The starting design was a nanobody (VHH) modelled against a DUF1488 domain-containing protein from Achromobacter.

Target sequence: MGAGPQRHIDGFQVGCEIVSLDAGVMAIEVIVSRPGNGGAQQQRWSLPRFVTFADADVARRHAELVLSGIVSVDASTGEPRYGIL

Starting nanobody: EVQLVESGGGVVQPGGSLRLSCAASGSGFSFLPLYWYRQAAGIERELIATILPDGSTDYVDSVKGRFTISRDNSENTMYLQMNSLRAEDTGLYYCAAFSIRRLSEPGYWGQGTLVTVSS

Co-folded model of the target and the binder:
């Protein structure tokens, strides 16, 4: 869970976790950690509940795409933003 | 930006087949995860199929083996081949693409195409 790939973006540590929902269904959360406050503060940014998975490999590949597509993190809110287009 | 338009819906008998298309305009289509959702009357919108840029696919159990999602990046089009249709497959079918602005929703939706399975 916490051993997944990580990126440093705009001074934040950013990763993705796959979380289990009921009935063998999975979802993805983006985890953003602020530096300098002891490293303890994390923010969780869920993908919408409409984006779920039954196959763990597909969920993992989707999570890798999410992480790789983040281009910035808002310094005031911690919100990740994509730059695909 | 990406704009999505579904087509191919219609009326079919149980056991029949339909092929839905989702035409995309804009740039970046080939890099986006894409989805098909459906919504039957009185039910929340349901994700039924996912296709990733690398071609990996995922399906909910209720359509697995009957529906096939595919994409043609050269034509900026996604497809849903629906075989062995059942009355419970009746509904509005939406294509959707992963959000490039927020992680709270897919980000881009079509207007829907109606599929009616009736004897």
């Amino acid at each position: 869970m916490g051993a997944g790939p990580q990126r440093h973006i705009d001074g934040f540590q950013v990763g993705c976790e796959i979380v289990s929902l009921d009935a063998g269904v999975m979802a993805i959360e983006v985890i953003v950690s602020r530096p300098g406050n002891g490293g303890a503060q994390q923010q969780r940014w869920s993908l919408p509940r409409f984006v779920t998975f039954a196959d763990a490999d597909v969920a993992r590949r989707h999570a890798e795409l999410v992480l790789s597509g983040i281009v910035s993190v808002d310094a005031s809110t911690g919100e990740p933003r994509y730059g695909i287009l | 930006e990406v704009q999505l338009v579904e087509s191919g819906g219609g009326v079919v008998q149980p056991g029949g087949s339909l092929r839905l298309s989702c035409a995309a305009s804009g740039s970046g289509f080939s890099f986006l995860p894409l989805y098909w959702y459906r919504q039957a009357a009185g039910i929340e919108r349901e994700l039924i199929a996912t296709i990733l840029p690398d071609g990996s696919t995922d399906y909910v159990d209720s359509v697995k083996g009957r529906f096939t999602i595919s994409r043609d990046n050269s034509e900026n089009t996604m497809y849903l081949q629906m075989n062995s249709l059942r009355a419970e497959d009746t509904g509005l079918y939406y294509c959707a693409a992963f959000s490039i602005r927020r992680l709270s929703e897919p980000g881009y939706w079509g207007q829907g195409t109606l599929v009616t399975v009736s004897s």

All structures and binding outcomes here were computed, and none was measured. Residues are numbered sequentially along each chain, not by an antibody scheme.

The binder's CDR2 lay against a target helix, with Leu52 contacting target Val58, Arg61, His62 and Leu65, and binder Asp54 forming a salt bridge to Arg61. Binder Tyr35 and Tyr37 met the target loop carrying Phe50 and Val51. In CDR3, Phe98 and Leu103 covered a largely hydrophobic patch around target Leu47 and Tyr82. Each mutant was made from, and compared with, the best design so far, called the incumbent.

## L103I

Binder Leu103 rested on target Val30, Leu47, Pro80 and Tyr82. Were the binder to take on L103I, the predicted result would be essentially no change in binding. Isoleucine kept those partners and added Trp45, while binder Arg101 gained a backbone hydrogen bond to Tyr82. The patch apparently accepted either isomer, and leucine was retained.

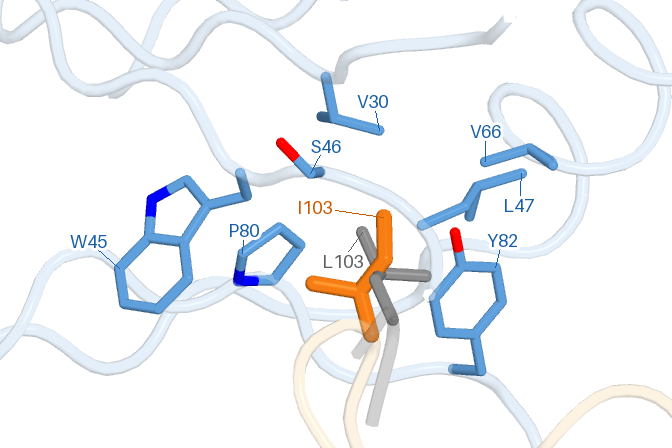
L103I among target residues including Val30, Trp45, Leu47 and Tyr82, with the old side chain gray, the new one orange and the target blue. In every panel, a dashed line is a polar contact in that particular model; a bond that most other predictions lack is treated as absent in the text.

## P33T

Pro33, in CDR1, sat against target His62. In the P33T mutant, the binder's modelled hold was far stronger, and it became the incumbent. Threonine added a hydrogen bond to His62, which proline's side chain cannot offer, and the pose shifted. Binder Tyr35 traded its bond to His62 for one to the target Thr52 backbone, binder Tyr37 also bonded to Thr52, and binder Ser56 lost its bond to Arg61. Both the hydroxyl and the reseating probably contributed.

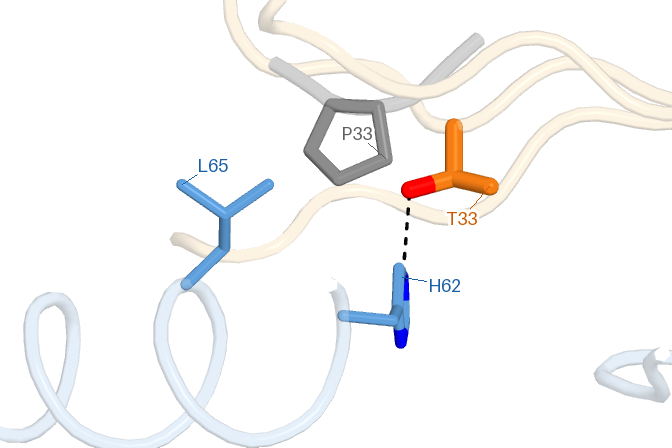
P33T beside target His62 and Leu65.

## P53N/I100T/L103I/G107S

In the shifted pose, binder Pro53 touched target Leu65, Ile100 touched Leu65 and Val66, and Leu103 touched Leu47, Val66 and Tyr82. Binder Gly107 grazed Pro48 and Phe50. Predicted affinity fell sharply, and the incumbent stayed. Ser107 met Pro48 and Thr100 made a backbone bond to target Gly83, but Asn53 and Thr100 largely withdrew from Leu65, and Ile103 kept only Tyr82. Lost hydrophobic coverage was a plausible cause, though no mutation could be singled out.

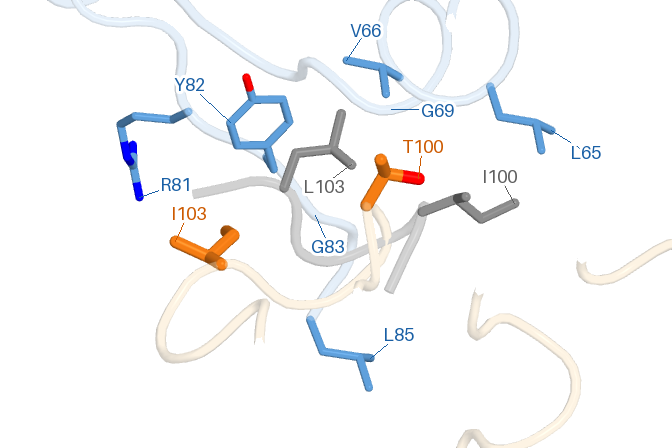
L103I and I100T near target Leu65, Val66, Tyr82 and Gly83, with the old binder laid onto the new pose.

## R102F

Arg102, in CDR3, only brushed target Tyr82. R102F greatly weakened predicted binding and was dropped. Phenylalanine made just glancing contact with Tyr82 and Gly83, and binder Leu52 came off target Leu65. These small changes did not explain so large a loss.

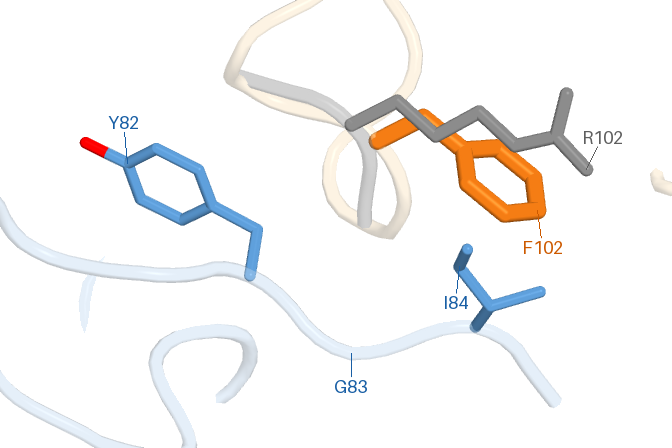
R102F near target Tyr82, Gly83 and Ile84.

## S56Q/A97L/E105I/P106Y

These binder positions had marginal contacts: Ser56 with target Arg61, Ala97 with Phe50, and Glu105 and Pro106 with Pro48. The expected effect of the combination was much weaker binding, so it was discarded. The mutant could not be placed reliably on the target. Added bulk or the loss of proline may have distorted CDR3, but the cause remained unresolved.

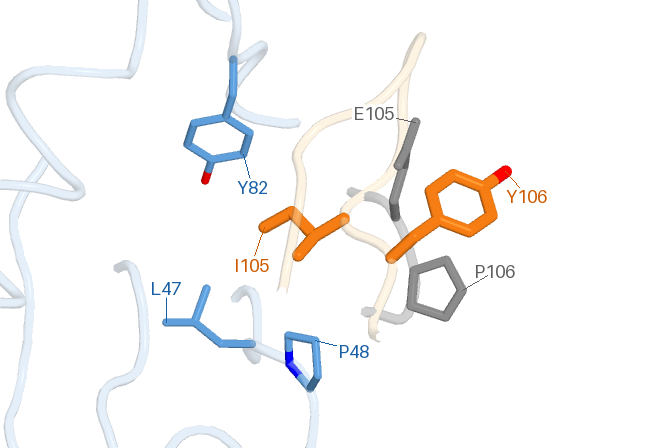
E105I and P106Y laid onto the earlier pose, near target Leu47, Pro48 and Tyr82.

## I100R

Binder Ile100 lay on Leu65 and Val66 of the target helix. Under I100R, computed binding was far worse, and isoleucine stayed. No dependable pose emerged, but a long, charged side chain was presumably a poor match for these nonpolar partners.

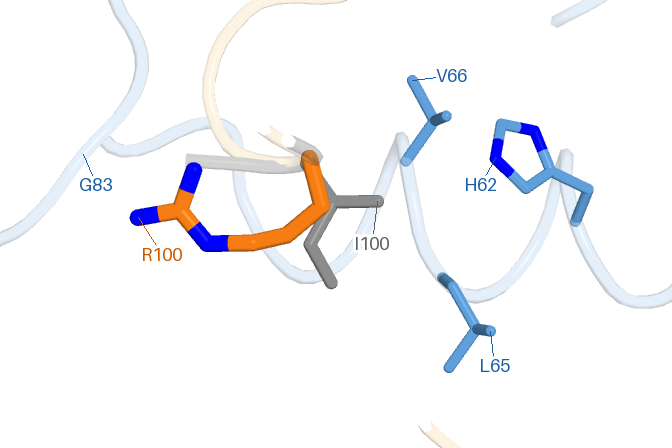
I100R laid onto the earlier pose, near target His62, Leu65 and Val66.

## Y35W

Tyr35, in CDR1, contacted target Phe50 and Val51 and bonded to the Thr52 backbone. With Y35W, the predicted result was improved binding, and this mutant became the incumbent. Tryptophan preserved those contacts, bonded to the Phe50 backbone too, and reached Phe53, suggesting that the larger ring covered the loop more fully. Elsewhere, binder Leu47 met target Val25, binder Thr50 met Phe53, and Ser56 regained its bond to target Arg61 as Asp54 lost its packing there.

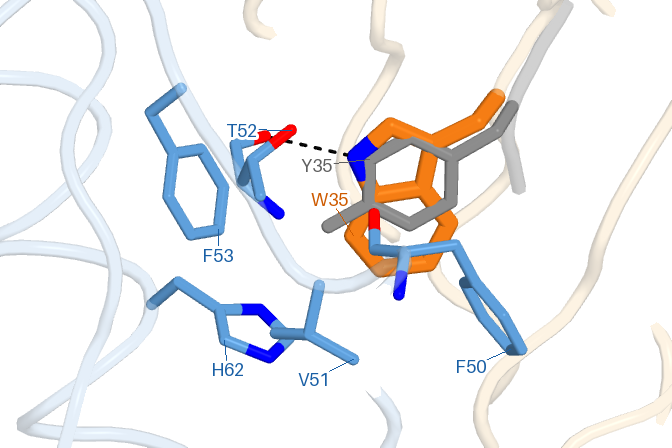
Y35W against target Phe50, Val51, Thr52 and Phe53.

## L103I alongside Thr33 and Trp35

In this incumbent, binder Leu103 merely skimmed target Tyr82. In the L103I mutant, the modelled hold on the target was about the same. Isoleucine sat more closely against Tyr82, apparently too small a difference to matter, and the incumbent stood.

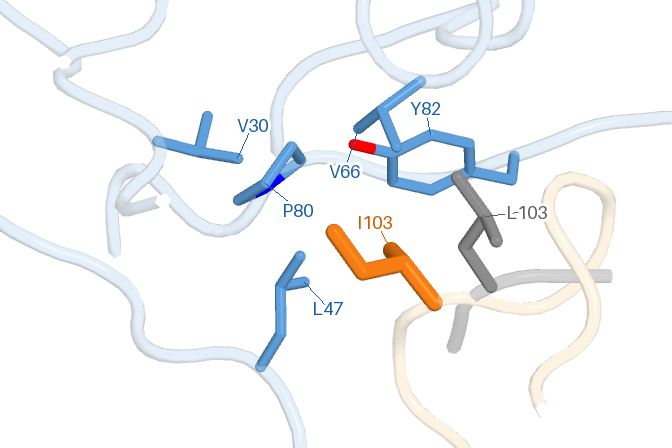
L103I near target Val30, Leu47, Val66 and Tyr82.

## G28T

Gly28, in CDR1, had no lasting contact with the target. Predicted affinity following G28T was maintained. Threonine found no partner either, as expected of a position outside the interface, and the mutation was not kept.

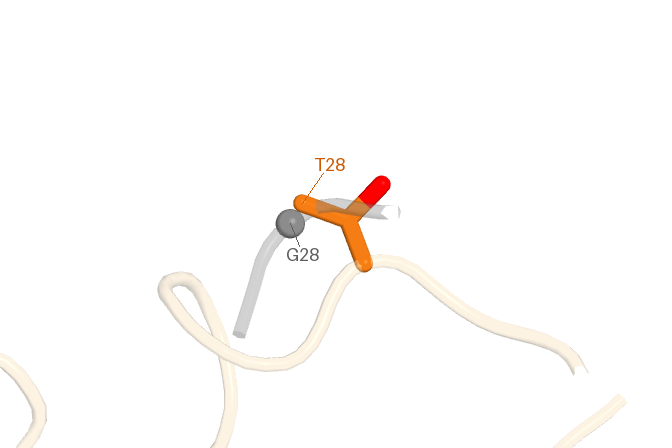
G28T, with no target residue close enough to draw.

## W35Y/S56T/L103I/S104L

Binder Trp35 covered the target loop from Phe50 to Phe53, Ser56 bonded to target Arg61, and Leu103 and Ser104 lightly touched target Tyr82. Together the mutations improved predicted binding, and all were carried forward.

Tyr35 gave up tryptophan's extra loop contacts, and Thr56 exchanged the Arg61 bond for contact with target Val58. Ile103 settled among target Val30, Leu47, Val66 and Tyr82, Leu104 reached target Trp45 and Glu79, and binder Ile100 picked up His62. Broader nonpolar contact may have outweighed the loss of tryptophan. No single mutation could be credited, and L103I alone had been neutral both times.

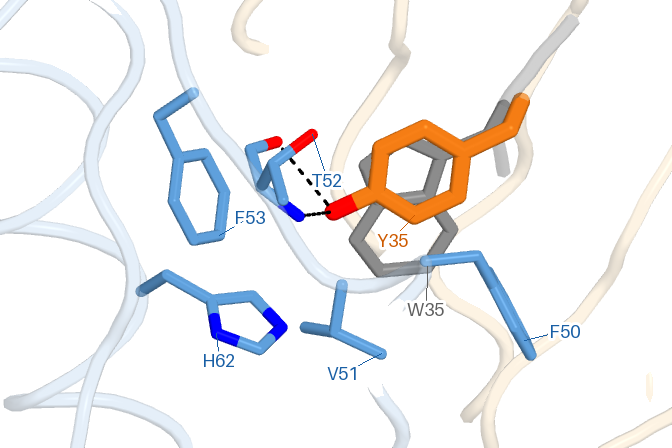
W35Y beside target Phe50, Val51, Thr52 and Phe53.

## A96G/I100W/R101N/P106L

In CDR3, Ala96 touched target Phe50, and Ile100 touched His62, Leu65 and Val66. Binder Arg101 grazed Tyr82 and Leu85, as Pro106 did Pro48 and Phe50. Binding was expected to become far weaker, and the incumbent was kept. Leu106 gained contact with Pro48, but Gly96 nearly let go of Phe50, and Trp100 lost His62 while making a backbone bond to target Gly83. Binder Ile103 lost target Leu47 and Val66, and Tyr35 lost its Thr52 bond. CDR3 probably fitted less well, though the individual effects were not separable.

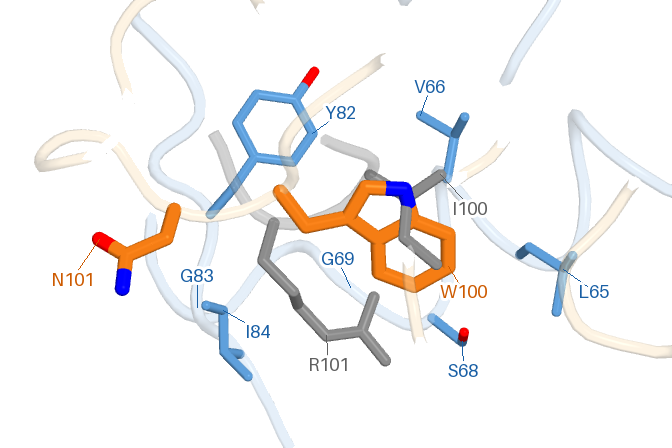
I100W and R101N near target Leu65, Val66, Tyr82 and Gly83.

## P53R

Pro53, in CDR2, leaned on target Leu65. Under P53R, modelled binding was worse, so proline remained. Arginine still reached Leu65, but binder Ile100 lost contact with His62. A compact, rigid residue may have supported the loop better, although the contacts gave no clear explanation.

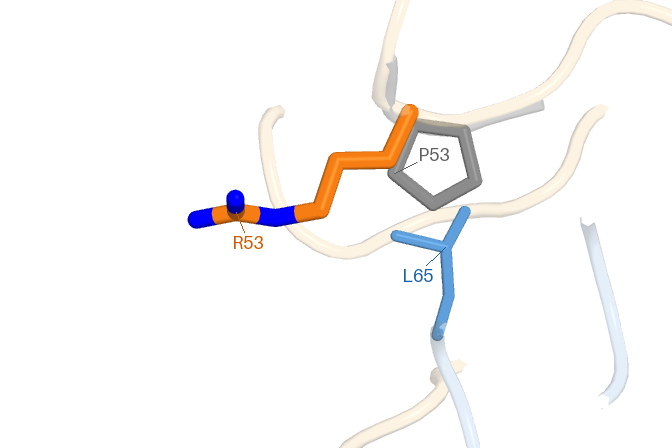
P53R beside target Leu65.

## D58T

Asp58, in CDR2, bonded to the backbone of target Ala54 and Asp55 and touched Val58, at the price of sitting near Asp55's negative charge. With D58T, the predicted result was weaker binding, and aspartate was retained. Threonine kept only the Val58 contact. Binder Thr50 and Leu52 gained target Phe53, while Ile103 lost target Leu47. The backbone bonds seemed to be worth more than relief from charge repulsion.

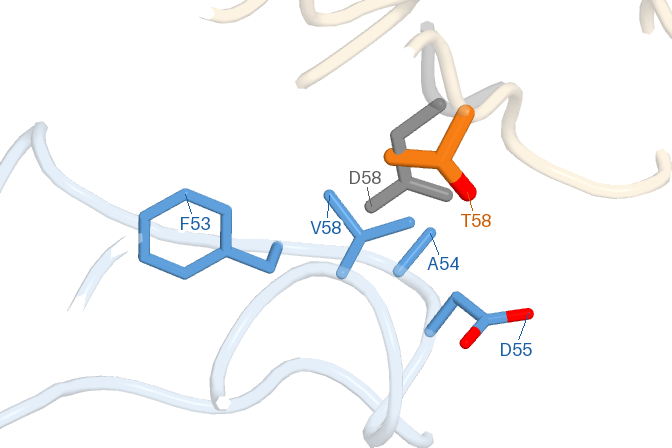
D58T near target Phe53, Ala54, Asp55 and Val58.

## T33R

Binder Thr33 pressed against target His62 and hydrogen-bonded to it. In the T33R mutant, the computed hold was far weaker, and the incumbent stood. Its placement on the target was uncertain. Arginine was probably too large for a site that had accommodated proline and threonine.

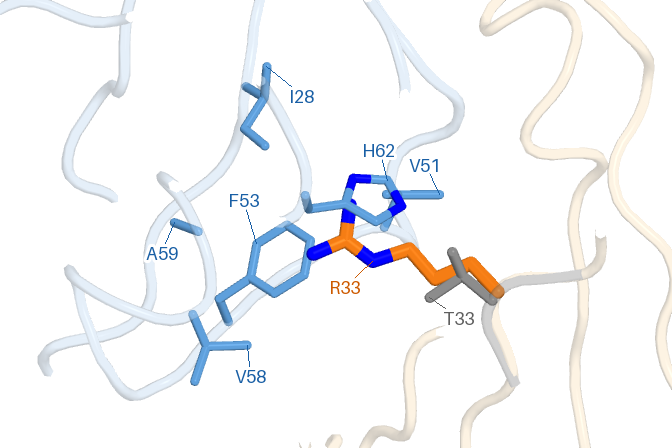
T33R laid onto the earlier pose, near target Val51, Phe53, Val58 and His62.

## Y35T

Binder Tyr35 lay on target Phe50 and Val51 and bonded to the Thr52 backbone. Predicted affinity following Y35T decreased, so tyrosine stayed. Threonine made no persistent target contact, and binder Asp58 lost its packing against Asp55. Together with tryptophan's earlier gain, this suggested that reaching the loop took a large aromatic side chain.

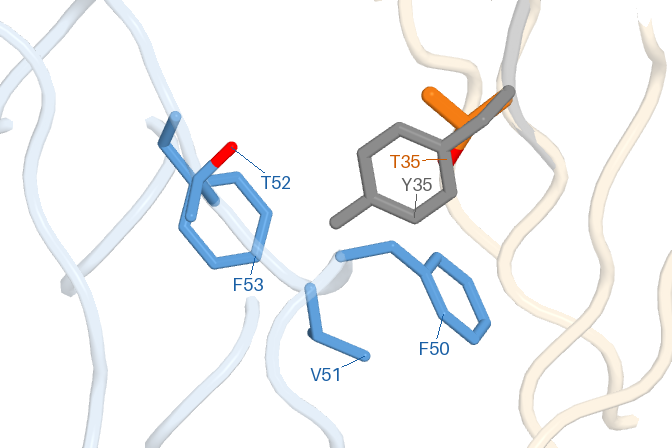
Y35T near target Phe50, Val51, Thr52 and Phe53.

## L52N/D58M/I100F/R101N

Binder Leu52 and Ile100 covered the target helix between Val58 and Val66, Asp58 bonded to the target backbone at Ala54 and Asp55, and Arg101 brushed target Tyr82 and Leu85. The combination severely weakened predicted binding and was rejected. There was no trustworthy pose to inspect. Disturbed helix packing and lost backbone bonds were plausible causes, but their shares were unknown.

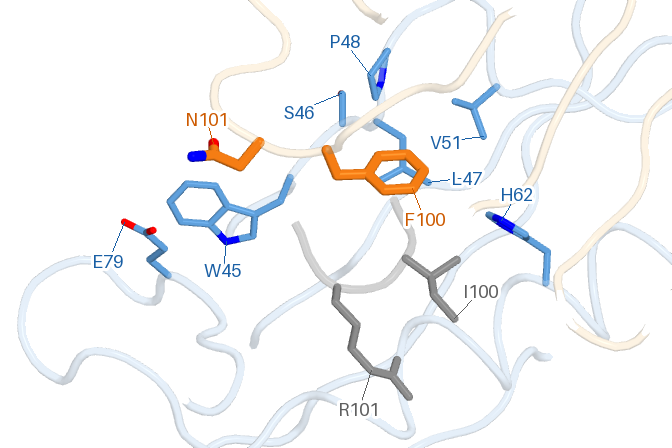
I100F and R101N laid onto the earlier pose, with target Trp45, Leu47, Pro48 and His62.

## The best design and what the target favored

The best design differed from the start by P33T/S56T/L103I/S104L. It was predicted to bind far better, with a confidently modelled interface.

Final nanobody: EVQLVESGGGVVQPGGSLRLSCAASGSGFSFLTLYWYRQAAGIERELIATILPDGTTDYVDSVKGRFTISRDNSENTMYLQMNSLRAEDTGLYYCAAFSIRRILEPGYWGQGTLVTVSS

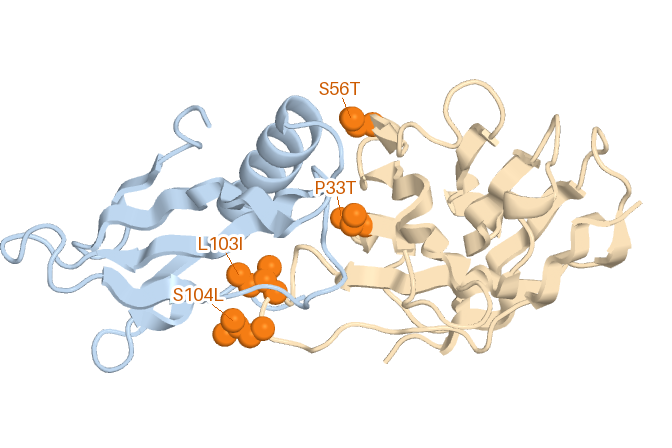
The final complex, with the target pale blue, the binder pale orange and side chains differing from the start shown as orange spheres.

Along the target helix, the predictions favored a small hydrogen-bonding residue, binder Thr33, facing His62, with nonpolar cover from binder Leu52, Pro53 and Ile100. The target loop from Phe50 to Asp55 was best served by partners for its backbone: a hydrogen-bonding aromatic at binder position 35, where tryptophan beat tyrosine as a single mutation, alongside Tyr37 and Asp58. In CDR3, the preferred design spread Phe98, Ile103 and Leu104 over the patch around target Trp45, Leu47 and Tyr82, and leucine and isoleucine were comparable at 103.

The predictions argued against arginine at binder positions 33, 53 and 100, threonine at 35 and 58, and, for unclear reasons, phenylalanine at 102.